A protein surface that mixes charged side chains with nonpolar patches poses a double problem: a binder must cover the nonpolar parts without stripping water from a charge and leaving it unpaired. The site considered here, on a bacterial DUF2087 domain-containing protein, presented such a mixture to a nanobody. All structures and binding effects came from modelling and assessing interfaces by computer, and none was measured.

Target sequence: MSKDVIRLTIPDVSDFAKHLRRAFAQAPGHVEMLNHVARAAGYRNFQHLRQQNPPSPEIDHKRIARAARYFDAQARWQSWPTKRGVRELCLWVIWARLPSRTYFSEREISAVIDEHCVFRDAAQIRRSLIEMGLLRRNRDGSDYQRVETAMDPHGAALMSLLAERQKAQENP

Starting nanobody: QVQLQESGGGLVQAGGSLRLSCAVSGITSKRNGFYWYRQAPGKQRELVAIILQDESNFYADSAKGRFTISRDNTKNTVYLQMDNLKPEDTAVYYCNASKGFKSYWGQGTQVTVSS

A model of the two together, with the target as the first chain:
Amino acid sequence: MSKDVIRLTIPDVSDFAKHLRRAFAQAPGHVEMLNHVARAAGYRNFQHLRQQNPPSPEIDHKRIARAARYFDAQARWQSWPTKRGVRELCLWVIWARLPSRTYFSEREISAVIDEHCVFRDAAQIRRSLIEMGLLRRNRDGSDYQRVETAMDPHGAALMSLLAERQKAQENP
Amino acid sequence: QVQLQESGGGLVQAGGSLRLSCAVSGITSKRNGFYWYRQAPGKQRELVAIILQDESNFYADSAKGRFTISRDNTKNTVYLQMDNLKPEDTAVYYCNASKGFKSYWGQGTQVTVSS
């Protein structure tokens, strides 16, 4: 006889604890139940679990969905959005696709950017990435490098959406 | 899963030629752009050539006129023909492509050009 290992993902520990309390005739209070859940998961208490798992930033799903419309099925950027909040998300996607620790001439980085765009305006894209602090050029403009930094959470969410969309297209 | 495998490197005298190959699996060469990069010891990686999905090409200044990037979609393979090689071309050459937002690199092939 073998035992099946079943994986369970709990999207909301607080909601899970609330539902679990309903299984008992005399359940502990909500905070106490949270501590029981945290200890069962291997943490000292709920405060420890929360410290080790900080909450994600609030995600503006409407802005992400709007930005995603600017990418085709192959995740190439199709056109320049007029709304800056949307445009900046698209620029983060381009930034993520630039190789790190690589020196580029202006022509070279423009060619890499063009690979990921349907439209051809690498000059505006380079300029915008520099203004956002995501691309650096030397003082005479002869060398460009990607700035290594933490990706904006909304940009990361957009990339995840585009990746899932592209995967779905490959496996209908 | 995407895999890129370079081959064709070796030792060659200055003025000679080599043809590098990049065998591709997990993505089709027809639907993707491909890059050749190189890295000499102690230096940062630099672009050599790009072949785009629409067959258009880009060459770094160091490669123009001497190197030719191409693909054979029936073999799912990308090539770099390198002619008139110079000692400055000595490096490990890497094939690179993206699928989704993951970047895939081969393990590289050594090219050594003796004077």

Residues were numbered sequentially along each chain, not by an antibody scheme. Every substitution was made in the nanobody, and each variant was compared with its parent, the best design up to that point.

Asp54 to Ser, in CDR2, was predicted to improve binding greatly. The aspartate had made no steady contact, whereas the serine, in a shifted pose, hydrogen-bonded through its backbone to target Glu115. Removing a negative charge probably let the loop settle beside that glutamate. This variant became the parent.

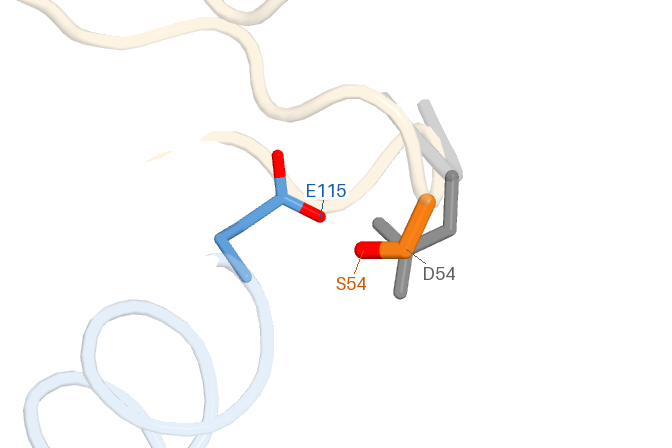
Asp54 to Ser near target Glu115, with the old binder laid onto the new pose, the old side chain gray, the new one orange and the target blue. In every panel, a dashed line is a polar contact in that particular model; the text follows the consensus of the predictions, so the two can differ.

Gln53 to Arg in CDR2, with Ser98 to Asn and Ser103 to Phe in CDR3, was expected to hurt. Gln53 had bonded through its backbone to target Glu115; Arg53 formed a salt bridge there but also approached the like charge of target Arg76. Where neither serine had held a contact, Asn98 grazed the target and Phe103 lay against its Arg97. The pose shifted, costing framework hydrogen bonds to target Arg101. That loss and the repulsion may have outweighed the gains.

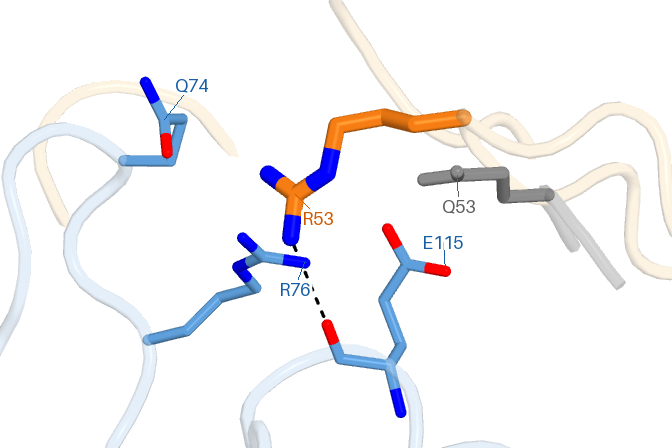
Gln53 to Arg beside target Gln74, Arg76 and Glu115.

Gly33 to Asn in CDR1, Leu52 to Ile in CDR2 and Gly100 to Arg in CDR3 made the nanobody much less likely to bind, by the model. In the parent, Leu52 had covered target Ala111, Val112 and Glu115, while both glycines only skimmed the surface. No reliable pose emerged, so contacts could not explain the result.

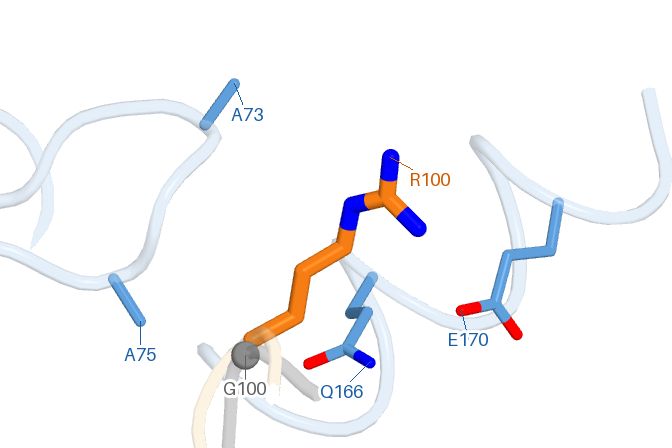
Gly100 to Arg, laid onto the parent's pose, near target Ala75, Gln166 and Glu170.

Tyr35 to Leu in CDR1, together with Ser54 to Asn and Gly100 to Asp, was predicted to impair binding severely. The nanobody docked differently: position 35 moved from target Pro99 to Arg107, position 54 left target Glu115 for Thr102, and Asp100 found no steady partner. The loss of the CDR2 hydrogen bond plausibly contributed.

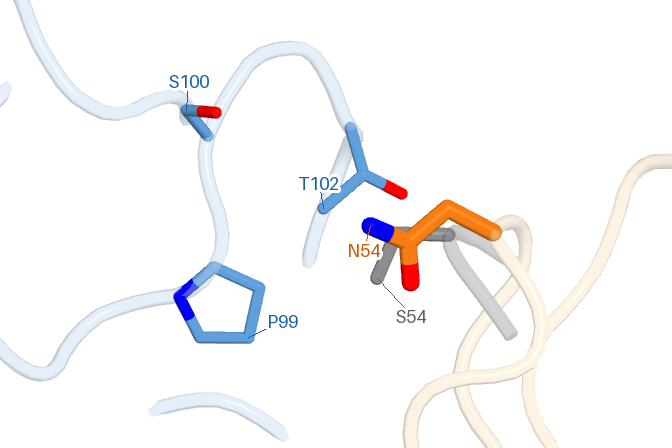
Ser54 to Asn near target Pro99, Ser100 and Thr102, with the old binder laid onto the new pose.

Gln53 to Asn alone was expected to hurt. The amide was retained on a side chain one carbon shorter, yet the pose shifted, the backbone hydrogen bond to target Glu115 disappeared, and framework Leu47 left target Pro99. The side chain apparently influenced where its own backbone could sit.

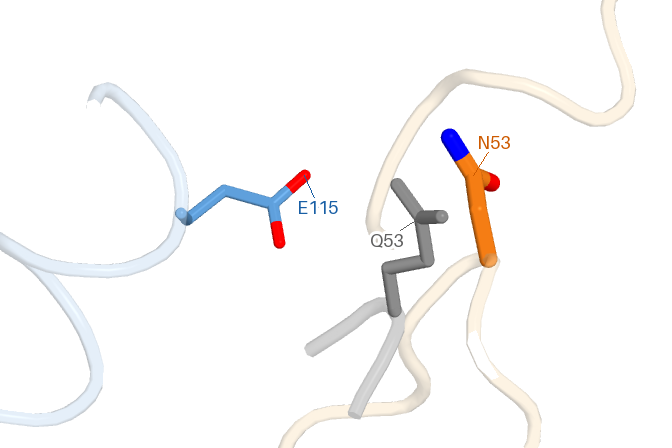
Gln53 to Asn beside target Glu115.

With Tyr35 to Leu, Lys99 to Gln and Gly100 to Asn, the model found binding far less likely. The parent's Lys99, in CDR3, had made a backbone hydrogen bond to target Gln166, and the other two positions had made only light contact. The variant could not be placed with confidence, leaving the cause open.

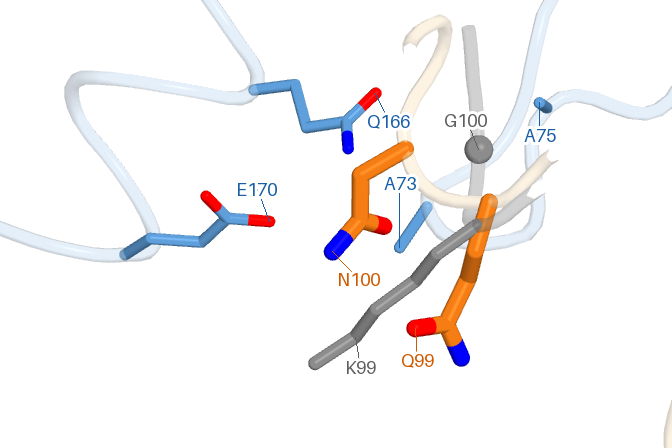
Lys99 to Gln and Gly100 to Asn, laid onto the parent's pose, near target Gln166 and Glu170.

Gly33 to Ile, Ser98 to Asn and Ser103 to Phe were together expected to help greatly. Ile33 rested against target Glu115, which glycine had hardly reached. Phe103 spread across target Arg97, Leu98 and Pro99, where serine had held nothing, and Asn98 brushed target Arg97 and His116. In the shifted pose, the framework gave up target Arg101, while its Tyr37 hydrogen-bonded to target Thr102. Added nonpolar burial was a likely reason, although the same CDR3 pair had appeared in a poorer variant earlier, so context mattered. All three substitutions were carried forward.

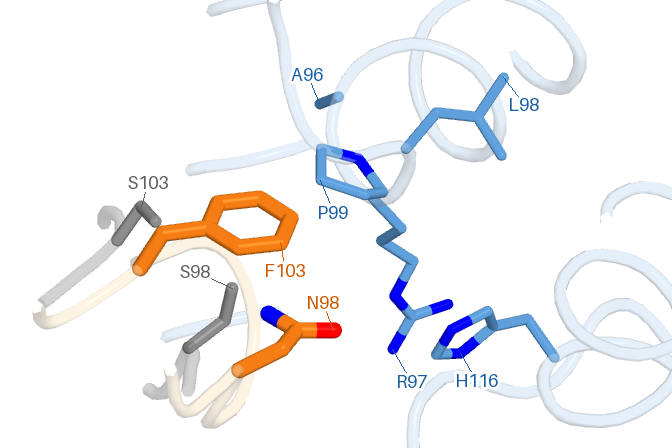
Ser98 to Asn and Ser103 to Phe near target Arg97, Leu98, Pro99 and His116, with the old binder laid onto the new pose.

Tyr35 to Ser, Leu52 to Ile and Phe103 to Tyr were predicted to impair binding sharply. Ser35 lost the tyrosine's contact with target Pro99, and Ile52 kept target Glu115 but not Ala111. Tyr103 preserved the ring's contacts and added a hydrogen bond to the backbone of target Arg97. That extra bond seemingly could not repay the packing lost elsewhere.

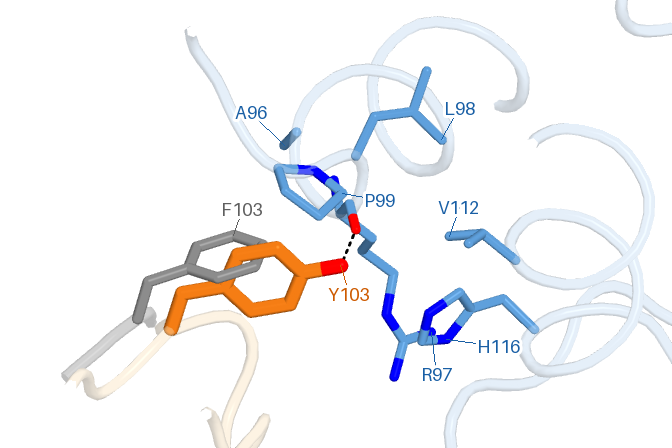
Phe103 to Tyr among target Arg97, Leu98, Pro99 and His116.

Gln53 to Arg and Phe58 to Leu in CDR2, with Lys99 to Gly, made binding more likely, by the model. Arg53 kept the backbone hydrogen bond to target Glu115 and added packing, a salt bridge and a bond to that residue's backbone, this time without a close approach to target Arg76. Leu58 covered target Arg107, Glu108 and Ala111, as phenylalanine had. Gly99 surrendered the salt bridge to target Glu170, but binder Arg31 took it over, and the backbone of binder Gly100 bonded to target Arg97. The fuller engagement of the target's Glu115 may have helped, though no substitution was isolated. This variant became the parent.

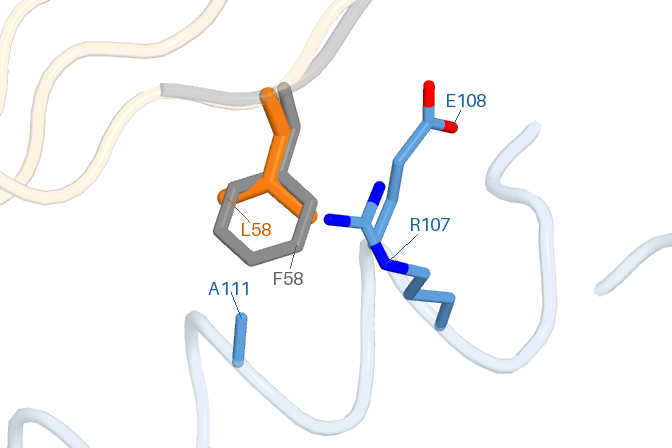
Phe58 to Leu against target Arg107, Glu108 and Ala111.

Leu52 to His, on its own, was expected to hurt badly. Histidine lay against target Glu115 as leucine had, and even hydrogen-bonded to it. However, binder Tyr35, Ile50 and Leu58 lost their contacts with target Val112, Glu108 and Arg107, respectively. The rigid, polar ring probably disturbed the fit along this helix, at a cost greater than one hydrogen bond could cover.

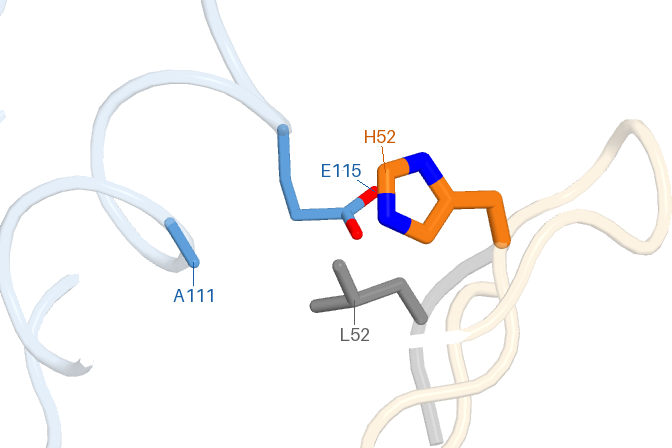
Leu52 to His beside target Ala111 and Glu115.

Tyr35 to Gln, Tyr59 to Ile and Phe103 to Val left the nanobody much less likely to bind in the model. Gln35 merely grazed target Pro99, where tyrosine had covered both it and Val112, and Val103 lost the target's Arg97 to Pro99 stretch. Position 59, in CDR2, stayed marginal. The smaller side chains at 35 and 103 seemed unable to replace the rings.

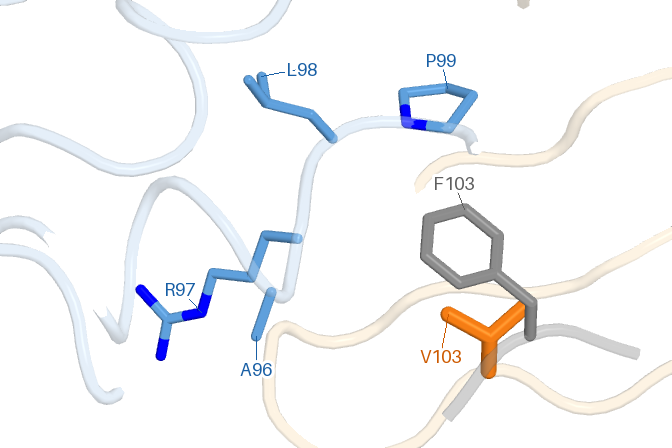
Phe103 to Val near target Arg97, Leu98 and Pro99.

For Ile33 to Leu, Gly100 to Asp and Phe103 to Leu, the prediction was greatly impaired binding. Leu33 still met target Glu115, but Asp100 lost the backbone bond to target Arg97, and Leu103 kept none of the ring's contacts. As the pose shifted, binder Arg31 traded its salt bridge for a position near target Arg76. Hydrophobicity alone appeared insufficient at position 103.

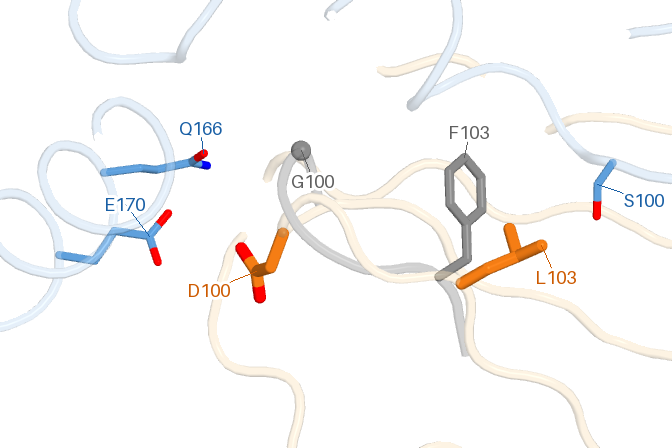
Gly100 to Asp and Phe103 to Leu near target Ser100, Gln166 and Glu170, with the old binder laid onto the new pose.

Leu58 to Phe, Tyr59 to Asp and Phe101 to Ile were expected to hurt substantially. Phe101, in CDR3, had nestled among target Ala75, Met159, Leu162, Ala163 and Gln166; isoleucine reached only Ala163. Phe58 lost target Glu108, and Asp59 put a negative charge at that glutamate's edge. Uncovering the largely nonpolar patch was a plausible, though unisolated, cause.

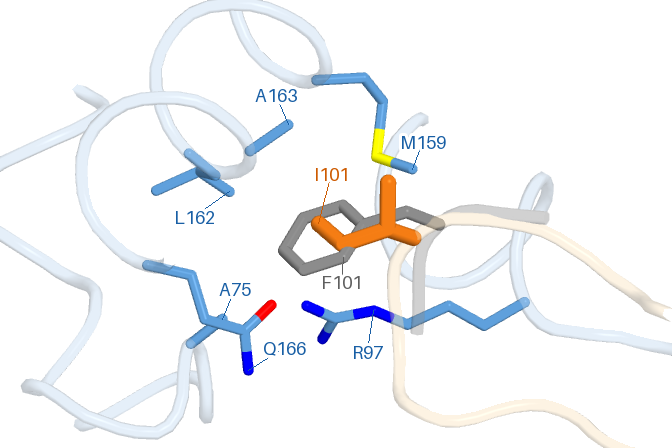
Phe101 to Ile among target Ala75, Met159, Leu162 and Ala163.

Tyr35 to Asp, Leu52 to Asp and Gly100 to Arg were predicted to impair binding severely. No trustworthy pose resulted. Judging from the parent, one carboxylate would have faced the target's nonpolar Pro99 and Val112, and the other its acidic Glu115, while arginine might have disturbed the backbone bond to target Arg97.

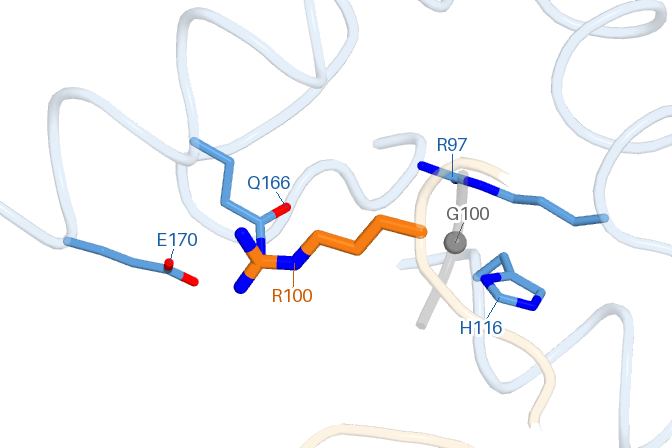
Gly100 to Arg, laid onto the parent's pose, near target Arg97, His116 and Glu170.

Tyr35 to Arg, Leu58 to His and Asn98 to Leu made binding far less likely, by the model. Asn98 had scarcely met the target, but Tyr35 had rested on its Pro99 and Val112, and Leu58 on its helix around Glu108. More polar replacements may have suited those surfaces poorly, though without a dependable pose this remained conjecture.

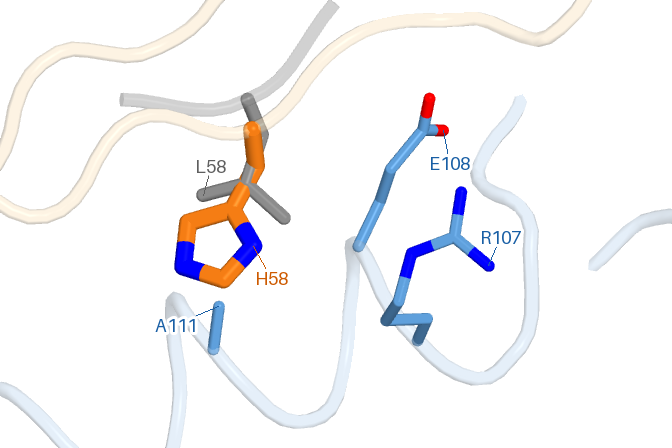
Leu58 to His, laid onto the parent's pose, near target Arg107, Glu108 and Ala111.

The best design overall carried Gly33 to Ile, Gln53 to Arg, Asp54 to Ser, Phe58 to Leu, Ser98 to Asn, Lys99 to Gly and Ser103 to Phe. Its interface was confidently modelled, and it was predicted to be far more likely to bind than the starting nanobody.

Final nanobody: QVQLQESGGGLVQAGGSLRLSCAVSGITSKRNIFYWYRQAPGKQRELVAIILRSESNLYADSAKGRFTISRDNTKNTVYLQMDNLKPEDTAVYYCNANGGFKFYWGQGTQVTVSS

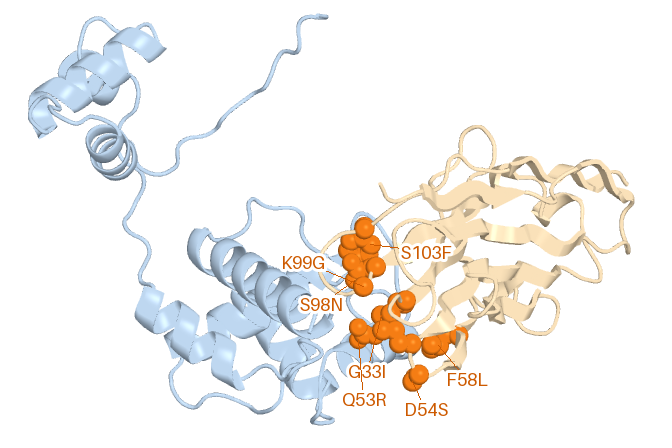
The final complex, with the target pale blue, the binder pale orange and side chains that differ from the start as orange spheres.

The predictions favored a binder that surrounded target Glu115, with aliphatic Ile33 and Leu52 for packing, Arg53 for a salt bridge and small, neutral Ser54 for a hydrogen bond. They also favored three aromatic rings: Tyr35 on target Pro99 and Val112, Phe101 on the patch around target Met159 and Leu162, and Phe103 across target Arg97 to Pro99. Binder Tyr37 and Leu47 held the target's Thr102 loop, Ile50 and Leu58 lay along its Glu108 helix, and Arg31 paired with its Glu170.

Single substitutions argued against Asp54, Asn53 and His52 in the binder. Replacing Tyr35 or Gly100, or exchanging the ring at 101 or 103 for an aliphatic chain, always accompanied much poorer predicted binding, though only in combinations. A new hydrogen bond was not favored when it came at the expense of broad packing.